Target, 50S ribosomal protein L7/L12 from the Terrabacteria group (possibly one domain of it): MNKILNLLGLAKKARKLVLGTDTSVAMLKSNKLTLLVIATDASDSTYDKLEKKAYFYQVPVMYKFTTEELSNALGVNQVKVIGITDAGFASAILKEVERGDF

Starting binder, a nanobody: QVQLQESGGGLVQAGGSLRLSCAASGNIISNFTMGWYRQAPGKERELVASIAILGSTKYADSVKGRFTISRDNAKNTVYLQMNSLKPEDTAVYYCAASNYVGLRRPPTGEEFYPYWGQGTQVTVSS

Computed backbone of the complex, before any changes:
């Protein structure tokens, strides 16, 4: 089991993430997102819209997992966009990313 | 939109030191992976150093032990401290930034960084 996917599941159980494009954009505008997760198979228009918003609000963007991987990790149907709202969960996820990339 | 401005370049004798600064517009450089690249005449751009969101660093082998990347989140600025400079370090130095983390197929090299400064010249005389 991927440790990042496990952390996403735990964040959902703790109610520290939001699901979907519209909700995530609203949370970006309210400065409540700490990390944005976009499925690798999201449409180009969804990606372009969200990436530009994340850049404007200076929120890091993860583009690593498919819709299937994210949906299975969260126990939901067809999720393409996840907004992390908790700094602790975002930091734990980023730590795993840096362990793999640095 | 994040805009990056390098400063601190110039002419220095071999063995000397320079400190490059990269000031970012916006509030939070801490949410971007930051990098310094350099390009000597007739050569391709190469990564010199990078610093990730939580502070992990990488260095090119040619600069390890001599260069240090750091950042000051309060000043929204990234630094490259360059010590023991050599004529081979002569190049235009570029600051670069990315808000991407954890790509499935991470690009190697500069395509990872969508945001770039204009560059600052460093010239090391022998």

The site spans the target's helical Tyr47, Glu51 and Tyr55, a loop from Gln58 to Lys64, nearby Glu69, and a patch around Leu94, Glu98 and Phe102. The binder's CDR3 runs along that loop, CDR1 sits by Tyr55 and Gln58, and CDR2 covers the patch. Numbering is sequential along each chain, not by an antibody scheme.

Every structure and outcome here is a computer prediction, not a laboratory measurement. Each step edits the running best binder and is compared with it.

## Step 1: Asn99 and Pro107

Problem: True or false: N99L with P107L, both in CDR3, strengthens predicted binding.

Solution: True, predicted binding improves, and both edits carry forward. Asn99 hydrogen-bonds to the target's Val59 backbone. Leucine trades that for packing against target Tyr55, Val59 and Pro60, keeping the backbone pairing with Val61. Position 107 makes no lasting contact either way, so covering this nonpolar patch is the likelier cause.

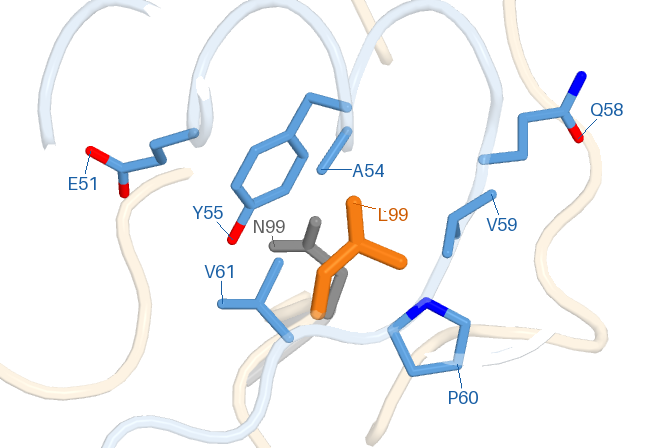
N99L near target Tyr55, Val59 and Pro60, with the old side chain gray, the new one orange and target residues blue. In every panel, a dashed line is a polar contact in that particular model; only those that persist from model to model count as bonds in the text.

## Step 2: Ser98 and Arg104

Problem: Are S98V and R104W, in CDR3, worth making?

Solution: Probably not; binding is predicted to fall sharply. Arg104 forms a salt bridge with target Glu69 and hydrogen-bonds to the Tyr63 and Lys64 backbone. Uncharged tryptophan merely grazes Lys64, which may explain the loss. Position 98 stays off the target.

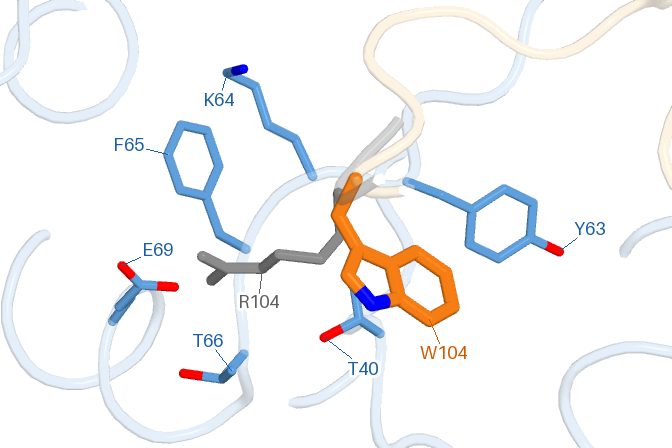
R104W near target Tyr63, Lys64 and Glu69.

## Step 3: Leu54 and Arg104

Problem: Characterise the predicted effect of L54V with R104E.

Solution: Strongly unfavourable: modelled binding suffers. In CDR2, valine keeps leucine's contacts with target Leu94, Lys95 and Glu98. Glu104 finds a salt bridge with target Lys64, but apparently this cannot replace arginine's Glu69 bridge and backbone bonds.

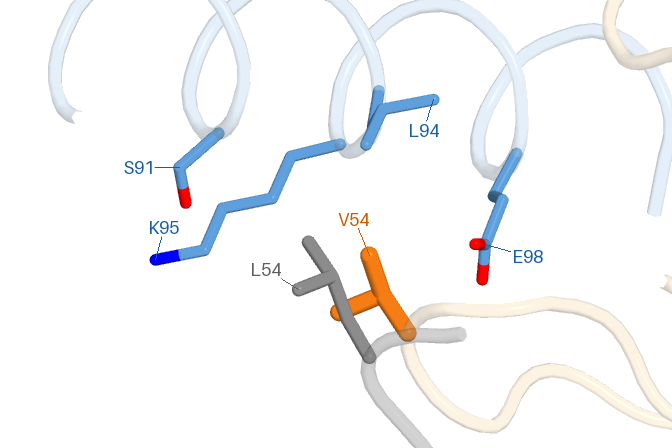
L54V near target Leu94, Lys95 and Glu98.

## Step 4: Ser50 and Tyr100

Problem: Say whether S50Q with Y100H raises predicted binding.

Solution: It does, and this becomes the running best. In CDR2, the longer Gln50 rests against target Phe102, which serine only brushes. His100 keeps tyrosine's hydrogen bonds to target Tyr47 and Glu51, while packing against Val61 instead of Tyr47 and Tyr63. Either edit could be responsible.

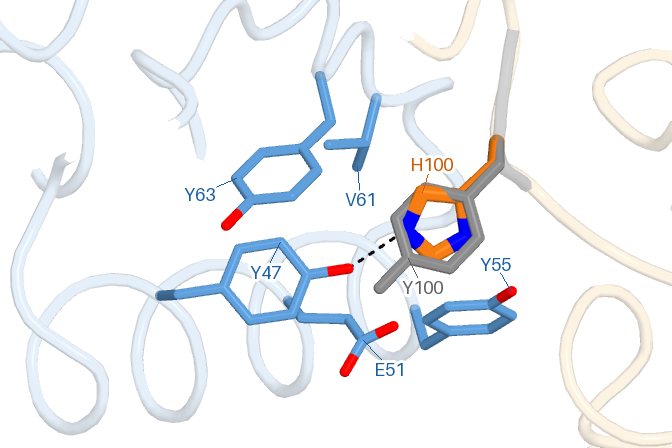
Y100H near target Tyr47, Glu51 and Val61.

## Step 5: Phe32 and His100

Problem: Suppose F32I and H100F were present. Would the predicted binder be poorer?

Solution: Yes, much poorer in the model. CDR1's Phe32 lies against target Tyr55, a contact isoleucine loses. Phe100 packs among target Tyr47, Val61 and Tyr63, but its ring cannot make histidine's hydrogen bonds to Tyr47 and Glu51. Both losses plausibly matter.

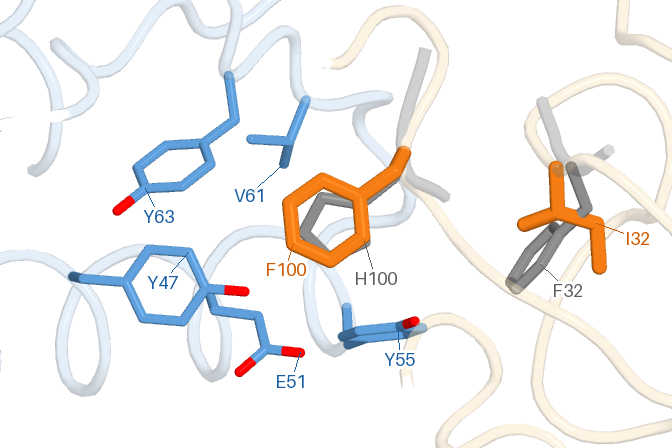
H100F and F32I near target Tyr47, Glu51 and Tyr55.

## Step 6: His100 and Pro114

Problem: Would you expect H100K with P114R, in CDR3, to destabilise the complex?

Solution: No, it is predicted to be stabilised, and both edits are kept. Lys100 exchanges histidine's hydrogen bonds for a salt bridge with target Glu51. Arg114 bridges to the same glutamate and, like proline, touches target Tyr55. Positive charge seems to suit this acidic spot.

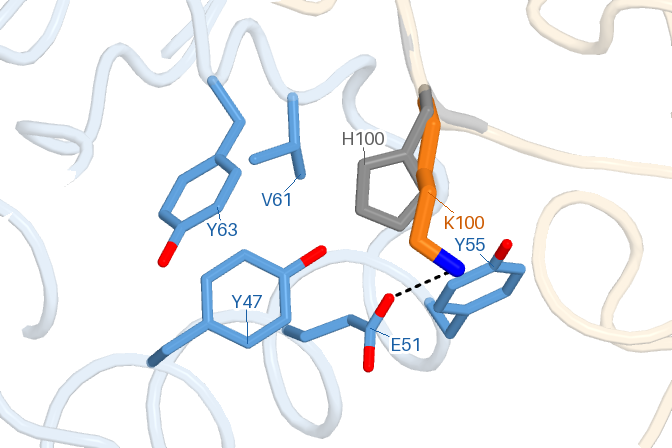
H100K near target Tyr47 and Glu51.

## Step 7: Arg104 and Arg114

Problem: True or false: R104W with R114E strengthens predicted binding.

Solution: False; predicted binding weakens. Trp104 retains packing on target Thr40 and Lys64 and the backbone bond to Tyr63, but loses the Glu69 bridge. Glu114 leaves target Tyr55 and sets a negative charge beside Glu51, probably turning attraction into repulsion.

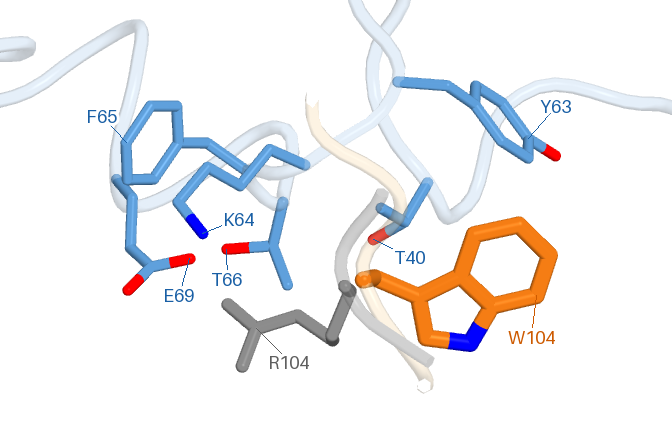
R104W near target Thr40, Tyr63, Lys64 and Glu69.

## Step 8: Ile28 and Thr108

Problem: Is it worth making I28P in CDR1 and T108S in CDR3?

Solution: Probably, yes. A gain in binding is predicted, and this becomes the running best. Position 28 only skims target Gln58 before and after, and 108 has no stable contact, so the contacts do not explain the gain.

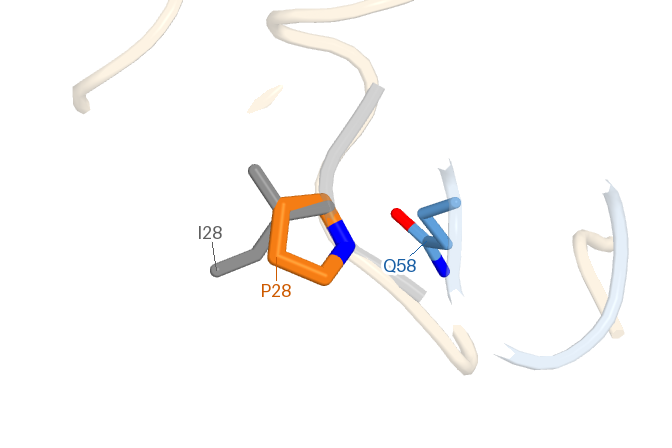
I28P near target Gln58.

## Step 9: Ser56 and Arg104

Problem: Characterise the predicted effect of S56A with R104L.

Solution: Unfavourable: computed binding drops. In CDR2, Ala56 still sits against target Glu98 and Phe102 but lacks serine's hydroxyl bond to Glu98. Leu104 gives up the target's Glu69 and hardly reaches Tyr63. Each edit removes a polar interaction, so either may contribute.

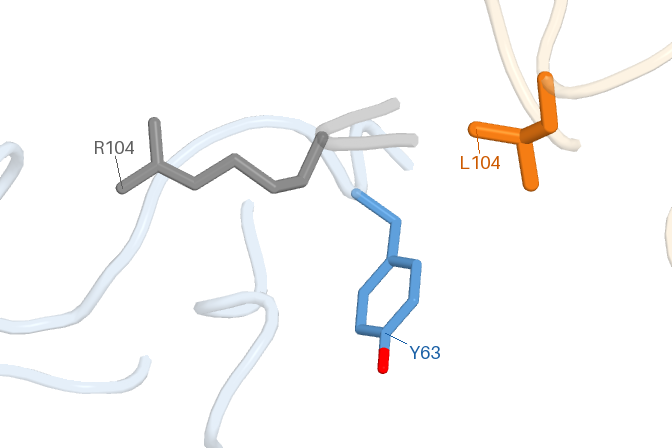
R104L near target Tyr63, with the old binder laid onto the new pose.

## Step 10: Leu99 and Lys100

Problem: Say whether L99N with K100R raises predicted binding.

Solution: It doesn't; it lowers it. Asn99 keeps its backbone pairing with target Val61 but abandons leucine's packing from Tyr55 to Pro60. Arg100, although positive, hydrogen-bonds to target Tyr47 instead of bridging to Glu51. The same charge does not guarantee the same partner.

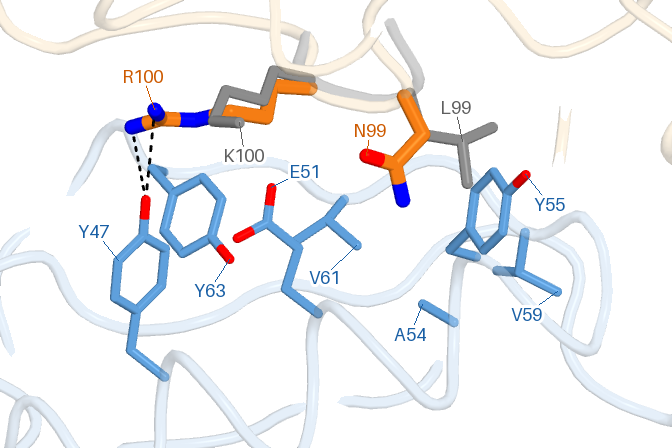
L99N and K100R near target Tyr47, Glu51 and Tyr55.

## Step 11: Pro28 and Phe32

Problem: With P28D and F32L, would the predicted binder be poorer?

Solution: Yes, a poorer one is predicted. Asp28 is as marginal to target Gln58 as proline. Leu32, like isoleucine earlier, loses contact with target Tyr55, suggesting that phenylalanine's ring supplies the necessary reach.

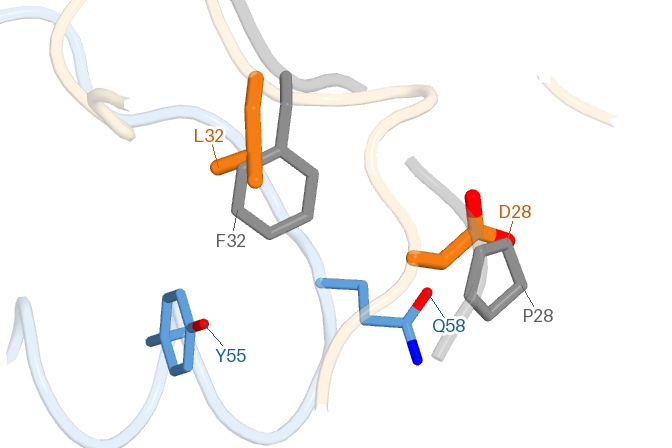
F32L and P28D near target Tyr55 and Gln58.

## Step 12: Leu99 and Lys100

Problem: Would you expect L99D with K100Q to destabilise the complex?

Solution: Yes, marked destabilisation is predicted. Asp99 loses leucine's packing and brings negative charge near target Glu51. Neutral Gln100 hydrogen-bonds to target Tyr47 but forfeits the Glu51 bridge. Repulsion probably compounds the lost attraction.

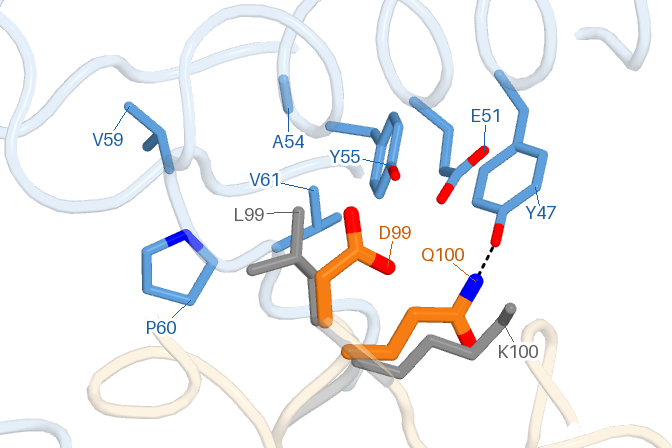
L99D and K100Q near target Tyr47, Glu51 and Tyr55.

## Step 13: Leu99 and Arg114

Problem: True or false: L99E with R114K strengthens predicted binding.

Solution: False; predicted binding is far weaker. Glu99 leaves the nonpolar patch and presses against the like charge of target Glu51. In the running best, Arg114 now only packs on target Tyr55. Lysine swaps that for a Glu51 salt bridge, apparently too little to compensate.

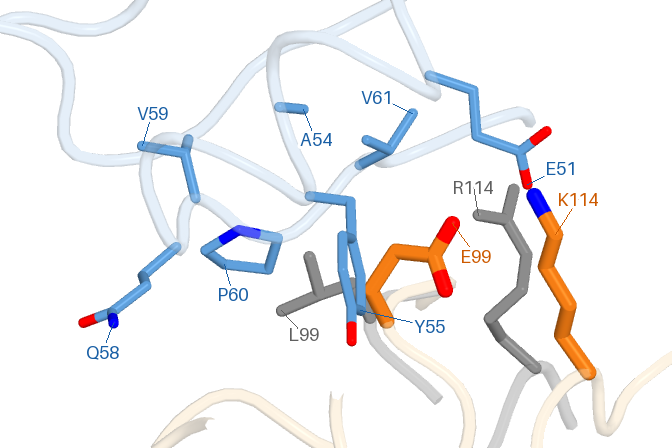
L99E and R114K near target Glu51 and Tyr55.

## Step 14: Asn31 and Tyr115

Problem: Are N31H in CDR1 and Y115F in CDR3 worth making?

Solution: Probably not; binding is expected to fall. His31 stays against target Pro60 but loses asparagine's hydrogen bond to the Gln58 backbone. Phe115 meets target Tyr55 as tyrosine does, leaving the missing bond as the likelier cause.

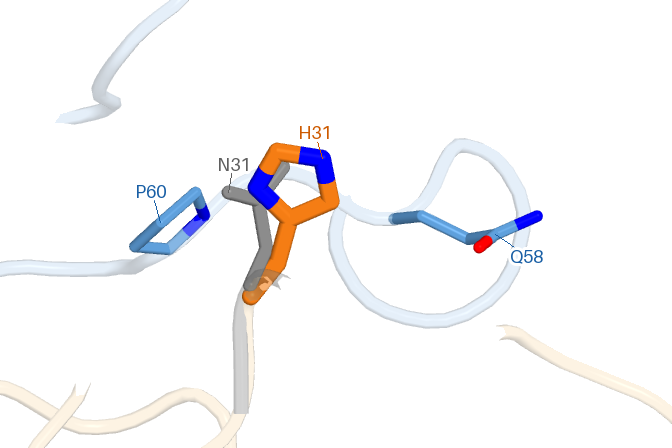
N31H near target Gln58 and Pro60.

## Step 15: Ile53 and Gly102

Problem: Characterise the predicted effect of I53F with G102Y.

Solution: Strongly unfavourable: predicted binding suffers, and the binder cannot be placed reliably. Beforehand, CDR2's Ile53 nestles against target Pro60 and Leu94, and CDR3's Gly102 pairs with the Tyr63 and Lys64 backbone. Bulky rings may not fit, but the new contacts are unknown.

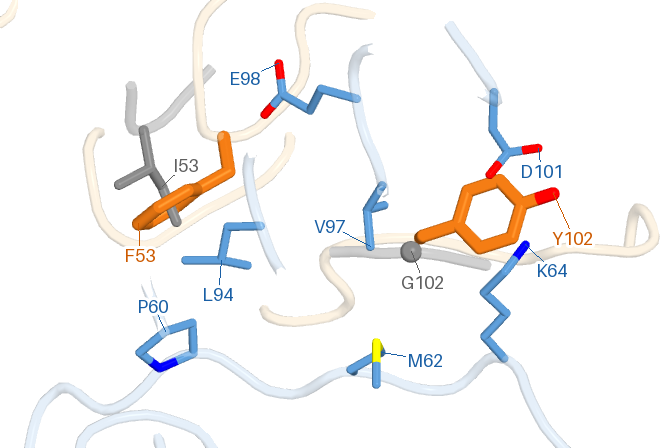
G102Y and I53F with target Pro60, Lys64 and Leu94.

## Step 16: Asn31 and Arg104

Problem: Say whether N31L with R104S raises predicted binding.

Solution: It doesn't; it lowers it greatly. Leu31 touches target Gln58 but has no polar side chain to bond to its backbone. Short, neutral Ser104 retains only packing against target Lys64, losing Thr40, Tyr63 and Glu69. Both changes probably cost something.

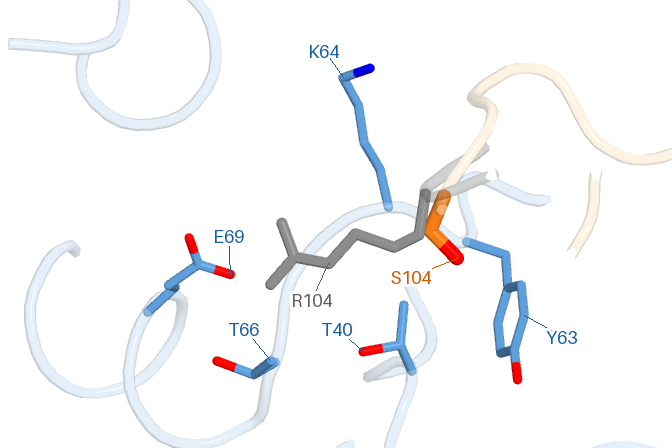
R104S near target Tyr63, Lys64 and Glu69.

## Step 17: Thr33 and Ser56

Problem: Suppose T33S and S56P were present. Would the predicted binder be poorer?

Solution: Yes, poorer in the model. CDR1's position 33 loses only a glancing touch on target Phe102. Pro56 keeps serine's packing, but with neither a hydroxyl nor a backbone NH it cannot hydrogen-bond to target Glu98, probably the greater loss.

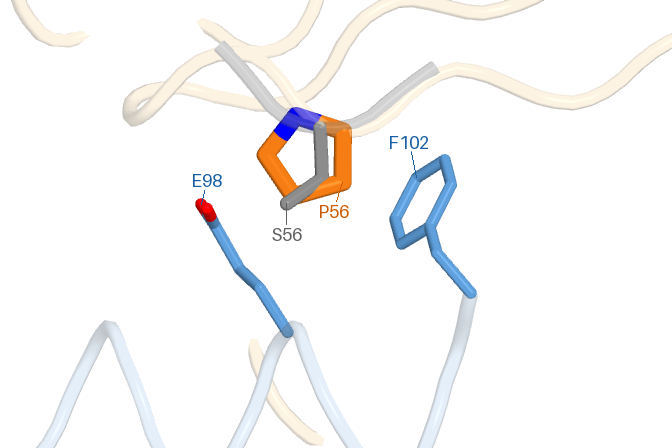
S56P near target Glu98 and Phe102.

## Step 18: Val101 and Gly102

Problem: Would you expect V101M with G102S, in CDR3, to destabilise the complex?

Solution: Yes, the predicted complex is much less stable. Met101 keeps valine's packing on target Met62 and Leu94 and extends to Leu35 and Val97, but leaves Pro60. Ser102 loses glycine's backbone pairing with target Tyr63 and Lys64. Added bulk may prise the backbones apart.

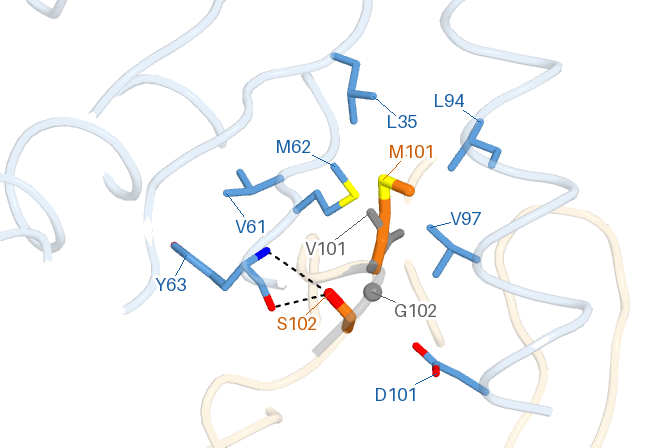
V101M and G102S near target Met62, Tyr63 and Leu94.

## Step 19: Ser56 and Leu99

Problem: True or false: S56Y with L99E strengthens predicted binding.

Solution: False; predicted binding falls steeply. Tyr56 lies against target Glu98, Arg99 and Phe102 without serine's hydrogen bonds. The binder's Glu99 again exchanges nonpolar packing for a likely repulsive approach to target Glu51.

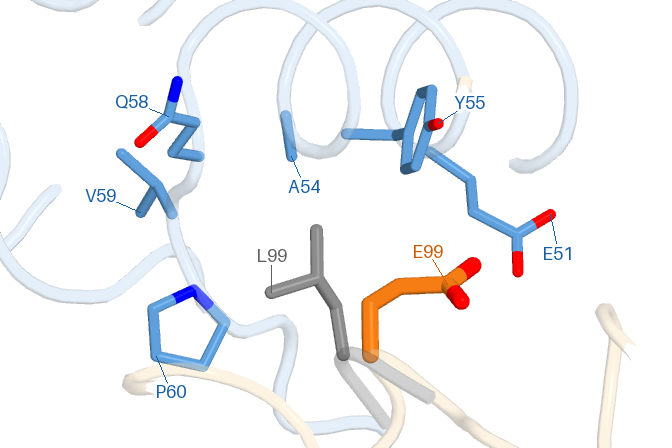
L99E near target Glu51, Tyr55 and Pro60.

## What this target wants

The best design overall comes from step 8 and carries I28P, S50Q, N99L, Y100K, P107L, T108S and P114R. It is predicted to bind far better than the start, with a confidently modelled interface.

Final binder: QVQLQESGGGLVQAGGSLRLSCAASGNPISNFTMGWYRQAPGKERELVAQIAILGSTKYADSVKGRFTISRDNAKNTVYLQMNSLKPEDTAVYYCAASLKVGLRRPLSGEEFYRYWGQGTQVTVSS

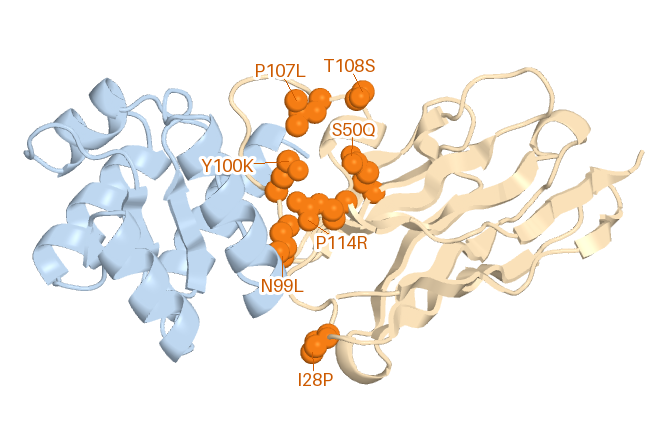
The final complex, target pale blue and binder pale orange, with side chains that differ from the start as orange spheres.

Because edits come in pairs, individual preferences are inferences. The predictions favor a CDR3 that pairs its backbone with the target's Val61 to Lys64. The binder's Leu99 covers the nonpolar patch by target Tyr55, Lys100 bridges to target Glu51, and Arg104 reaches target Glu69. Between them, compact Val101 and Gly102 seem to let the backbones meet.

Around that core, the predictions favor the binder's Phe32, Arg114 and Tyr115 against target Tyr55, and small polar side chains at 31 and 56 to hydrogen-bond with target Gln58 and Glu98. The binder's hydrophobic Ile53 and Leu54 cover target Leu94, and Gln50 meets target Phe102.

They disfavor acids at binder positions 99 and 114, beside target Glu51, and extra bulk at 101 and 102. Every tested replacement of the binder's Asn31, Phe32, Ser56 or Arg104 also belongs to a design with weaker predicted binding.